How does a small protein hold on to a surface made largely of strands and loops? Exposed backbone offers hydrogen bonds, but water offers them too, so a binder has to line up its own backbone precisely while fitting its side chains among greasy and polar neighbours. That is the problem posed by our target, a polymer-forming cytoskeletal protein from Alphaproteobacteria. All structures and binding outcomes here come from computation, not from measurement.

The target sequence: MKPVSHTNRLNVGKNVKLKGGVITCDILSVEGKIEASLPSASEIEIGSGGYFKGKAKVTNADISGDFEGELQVKDVLTIRKGGVVSGTVRYGKIVIESGGKISGDMQSFDSMESGR

The starting design, a 70-residue minibinder: SSKRRIRTIEMTYKAKSKDPKKIEKELKEFLLEATEKAKEIGGFKISPDFEVEAEPGADASVKVILVKED

Each mutant makes one replacement in the working design, the best binder so far, and is compared with it.

## E51Q in strand 2

The binder's E51 pairs backbone to backbone with the target's K19. How should we rate E51Q, which removes its charge? Neutral for predicted binding, most likely. Q51 keeps the same pairing, which suggests that the backbone matters more here than any attraction between acid and lysine. We keep E51.

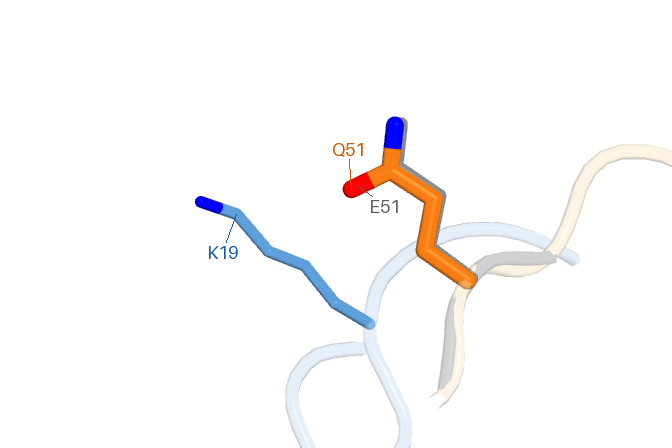
E51Q beside the target's K19, with the old side chain gray, the new one orange and target residues blue. In every panel, a dashed line is a polar contact in that particular model; the text goes by what most predictions agree on, which may be fewer bonds.

## G43S in a loop

The binder's G43 makes a backbone hydrogen bond to the target's N8. Does G43S favour or disfavour binding? It is predicted to disfavour it. S43 only grazes the target's N8, T24, C25 and D26, and both it and the binder's G42 lose their bonds to N8. Glycine can adopt backbone angles that other residues find costly, and this loop may need them. G43 stays.

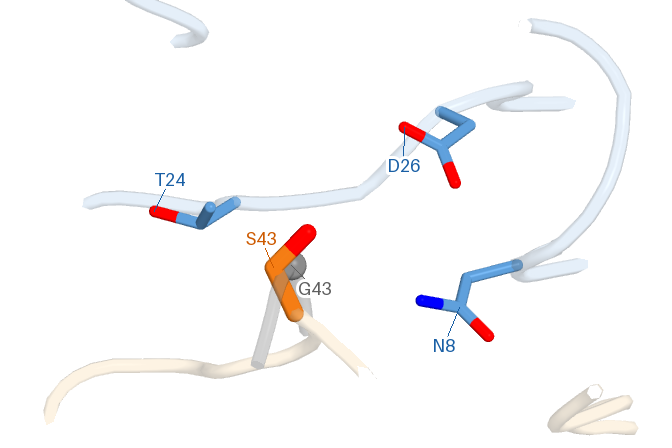
G43S with the target's N8, T24 and D26.

## G43L in a loop

Now take the same glycine, bonded to the target's N8, and try a larger, greasy side chain. Where does G43L land relative to the working design? Below it, in the prediction. L43 retains the bond to N8, and the binder's S47 gains contact with the target's G21, but G42 again loses its bond. Since both replacements disturb that neighbour, the loop probably depends on glycine's shape. We leave it unchanged.

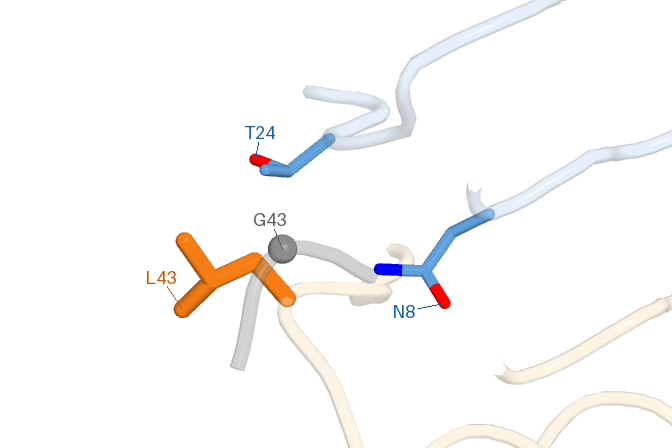
G43L with the target's N8 and T24.

## F44Y in a loop

The binder's F44 rests against the target's N8, L10 and C25. What is the verdict on F44Y, which adds a hydroxyl? Harmful to predicted binding, most likely. Y44 holds only L10, although the binder's V52 gains contact with the target's L18. A hydroxyl needs room and a hydrogen-bonding partner, and this niche may lack either. F44 remains.

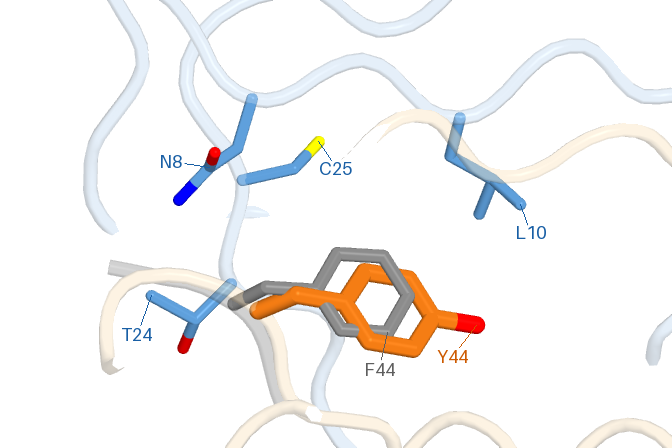
F44Y among the target's N8, L10, T24 and C25.

## L66F in strand 3

The binder's L66 only brushes the target's N8. Does the larger ring of L66F help binding or hinder it? It is expected to hinder it. F66 makes the same glancing contact, so the extra bulk buys no new grip, but the contacts do not explain the loss. We keep leucine.

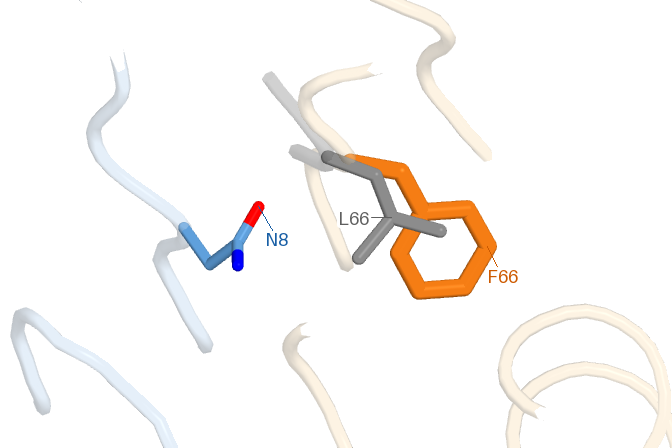
L66F near the target's N8.

## A58K in a loop

The binder's small A58 sits against the target's N15. Where does A58K, long and positively charged, place the design? Far below the working design in predicted binding. The mutant cannot be placed on the target with confidence, so we have no new contacts to read. Crowding or unwelcome charge could be responsible, but both are guesses. A58 stays.

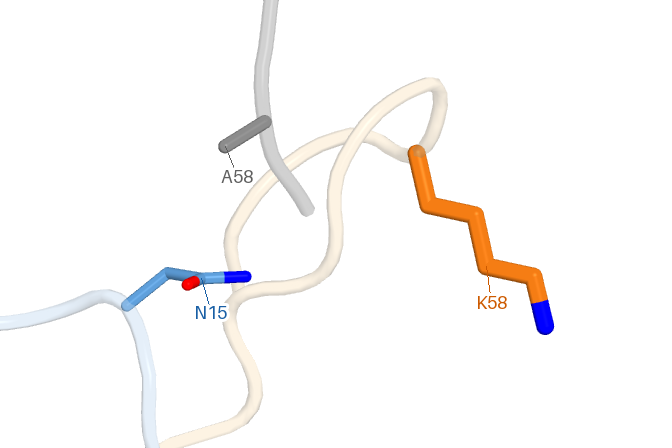
A58K, laid onto the earlier design's pose, beside the target's N15.

## F50I in a loop

The binder's F50 leans on the target's L18. How should we rate F50I, which trades a flat ring for a smaller, branched side chain? Beneficial, most likely, according to the model. I50 still meets L18, while the binder's S47, V52 and L66 gain contact with the target's G21, L18 and N8, respectively. The binder's I6 loses touch with the target's H6. Isoleucine perhaps lets its neighbours settle closer while keeping the patch hydrophobic. F50I enters the working design.

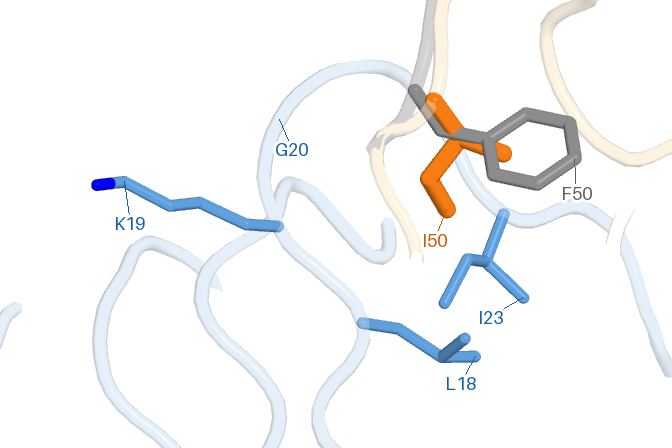
F50I with the target's L18, K19, G20 and I23.

## E69M in strand 3

Near the binder's C-terminus, E69 lies against the target's S5. Does E69M favour or disfavour binding? It is predicted to do neither. M69 scarcely reaches S5, so this side-chain contact seems to be worth little, and a small polar serine offers methionine little greasy surface. We retain E69.

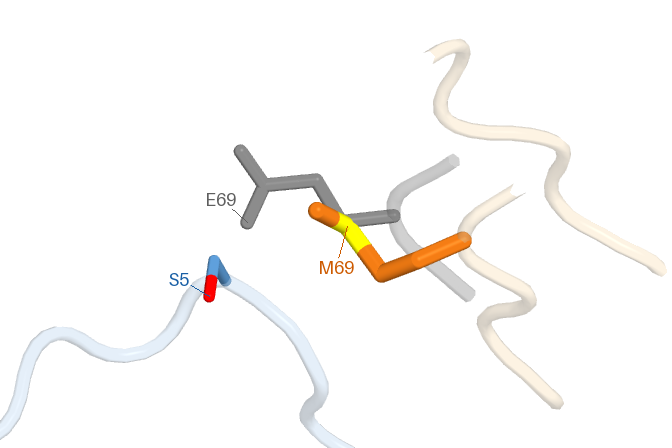
E69M near the target's S5.

## E51I in strand 2

In the working design, the binder's E51 both pairs with the backbone of the target's K19 and rests against that residue. Where does the hydrophobic E51I land? On par, by prediction. I51 preserves both interactions, and the binder's I6 and A60 pick up contacts with the target's V4 and N15 to no evident benefit. As with glutamine, the backbone appears to do the work. E51 stays.

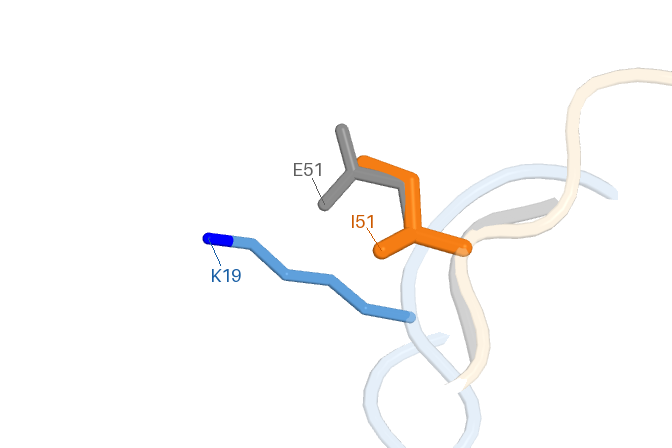
E51I beside the target's K19.

## A60F in a loop

The binder's A60 lightly touches the target's K14, N15 and V16. What should we make of the much bulkier A60F? Very harmful to predicted binding, most likely. F60 does press against N15 and V16, but the binder's G43 loses its bond to the target's N8. The ring may wedge the partners out of alignment, so that a local gain costs a distant contact. We keep alanine.

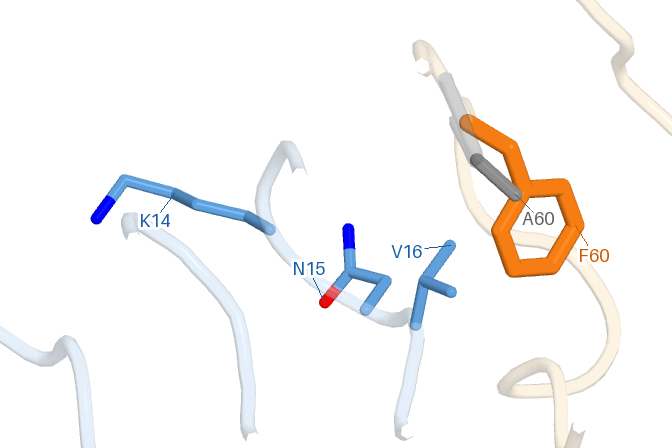
A60F with the target's K14, N15 and V16.

## A54V in strand 2

The binder's A54 just grazes the target's N15. Does A54V work for binding or against it? It works for it, in the model. V54 only skims N15 and V16, while the binder's I50 gains contact with the target's G20. These light contacts hardly explain the gain; valine suits strands and may steady this one. A54V joins F50I in the working design.

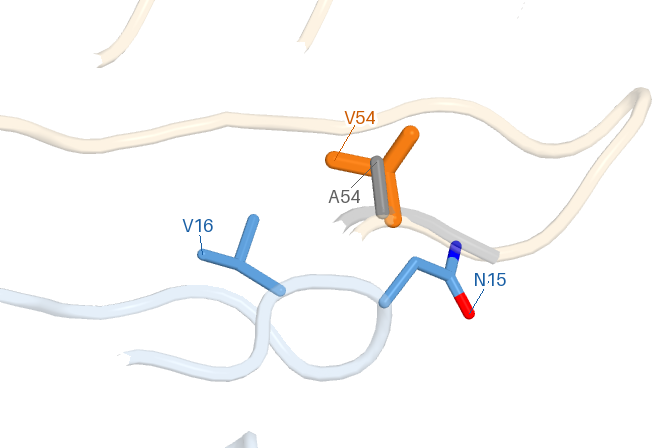
A54V near the target's N15 and V16.

## K63Q in strand 3

The binder's K63 pairs through its backbone with the target's N11. Where does K63Q stand against the working design? Above it in predicted binding. Q63 keeps the pairing and adds a further hydrogen bond to N11. Farther along, the binder's V67 and E69 now pair with the backbone of the target's T7 and S5. Glutamine's amide can both donate and accept hydrogen bonds, which suits an asparagine partner and may help the strand close up to its end. We carry K63Q forward.

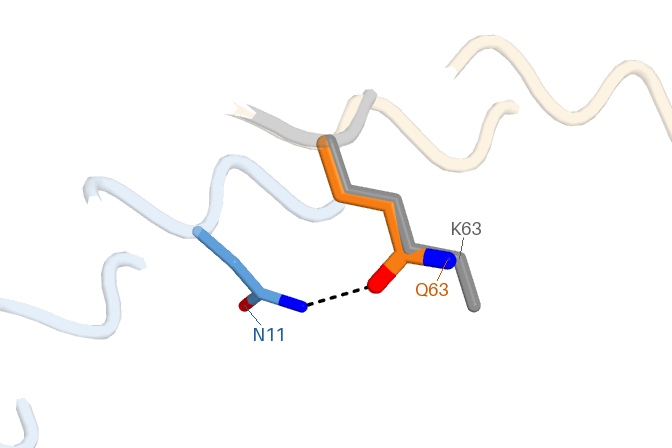
K63Q beside the target's N11.

## S47H in a loop

The binder's S47 touches the target's G21, pairs with the backbone of V22, and makes an additional hydrogen bond to that backbone. How does S47H rate? Harmful, most likely, as modelled. H47 keeps the G21 contact and the pairing but loses the additional bond, and the binder's V67 and E69 lose their pairing with the target's T7 and S5. Serine's short hydroxyl probably reaches a spot that the larger ring cannot. S47 remains.

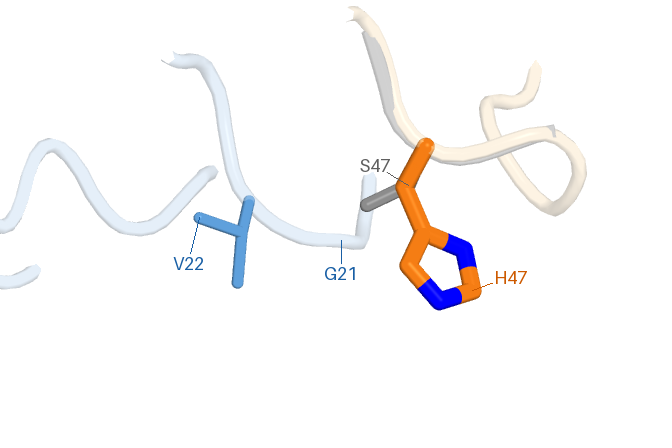
S47H with the target's G21 and V22.

## V67T in strand 3

The binder's V67 pairs with and lies against the target's T7, and its backbone also bonds to N8. Does V67T, swapping a methyl for a hydroxyl, favour or disfavour binding? Neither, the prediction says. T67 keeps all these interactions. Threonine has nearly valine's shape, and polarity seems acceptable among these polar neighbours. We stay with V67.

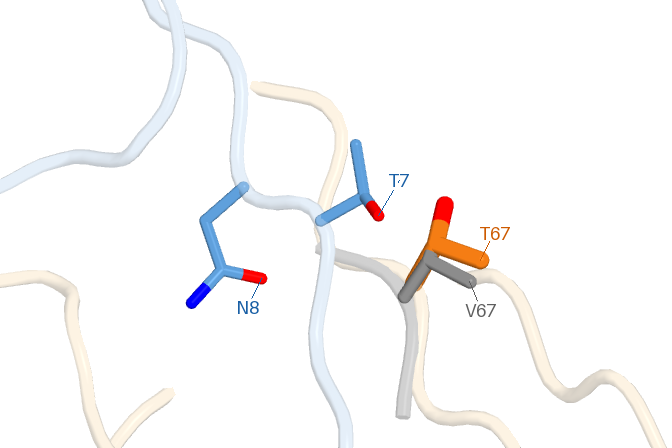
V67T with the target's T7 and N8.

## K45R in a loop

The binder's K45 pairs backbone to backbone with the target's T24. Where does K45R land? Level with the working design in predicted binding. R45 makes the same bond and adds nothing, as we might expect when the contact is through backbone and the charge is conserved. K45 stays.

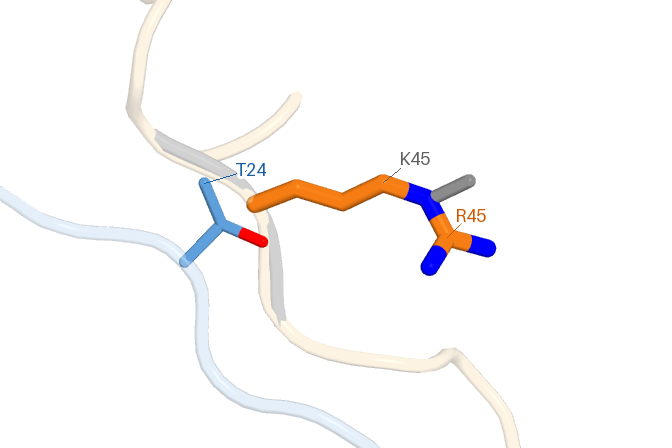
K45R beside the target's T24.

## V62T in strand 3

The binder's V62 nestles against the target's V16. How should we rate V62T, another swap of methyl for hydroxyl? Very harmful to predicted binding, most likely. T62 makes only faint contact with the target's L10 through G13 and V16, and the binder's V67 and E69 again lose their pairing with T7 and S5. Unlike position 67, this one faces a hydrophobic patch, where a hydroxyl probably sheds water without finding a new partner. We keep V62.

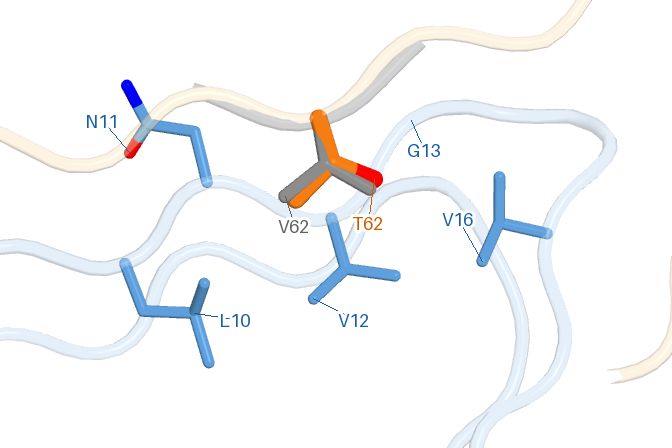
V62T among the target's L10, N11, V12, G13 and V16.

## I41L in helix 1

The binder's I41 rests on the target's H6. Does its isomer, in I41L, favour or disfavour binding? It is predicted to disfavour it. L41 has no lasting contact with the target, and the pairing of the binder's V67 and E69 with the target's T7 and S5 is lost once more. The position of the branch may matter for holding this end of the target in place. I41 stays.

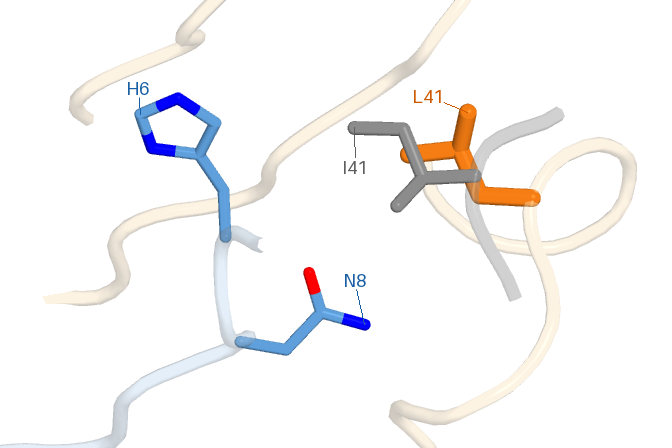
I41L with the target's H6 and N8.

## What the target asks of a binder

The best design carries F50I, A54V and K63Q. It has a confidently modelled interface and is predicted to bind far better than the start.

Its sequence: SSKRRIRTIEMTYKAKSKDPKKIEKELKEFLLEATEKAKEIGGFKISPDIEVEVEPGADASVQVILVKED

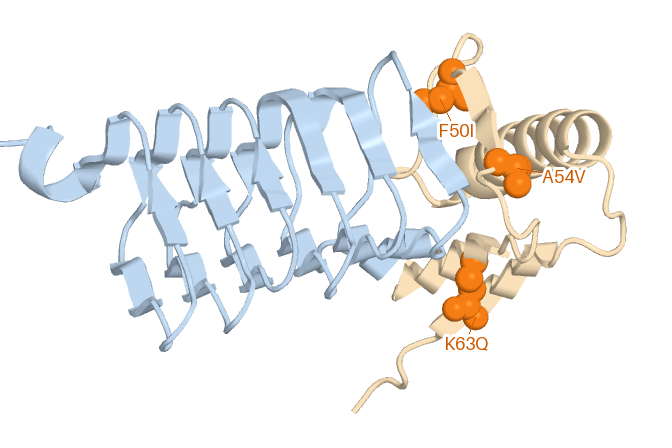
The whole final complex, with the target pale blue, the binder pale orange and the side chains that differ from the start as orange spheres.

So what do the predictions favour? First, extensive backbone pairing. The binder's S61, Q63, I65, V67 and E69 follow the target from G13 back to S5, while K45, S47, E51, E53 and E55 follow it from T24 back to N15. Binder positions 45, 51, 67 and 69 tolerate the replacements tried, probably because their backbone does most of the work.

Second, they favour well-fitted hydrophobic side chains on the binder: V62 against the target's V16, I50 against L18, F44 against L10 and C25, and I41 against H6. Valine is preferred to alanine at binder position 54, perhaps for strand stability. Polar side chains earn their place where they find a partner, as the binder's Q63 does with the target's N11 and S47 with the backbone of V22.

Finally, the predictions argue for keeping the binder's G43 beside the target's N8, and for avoiding added hydroxyls at binder positions 44 and 62 or extra bulk at 47, 58, 60 and 66.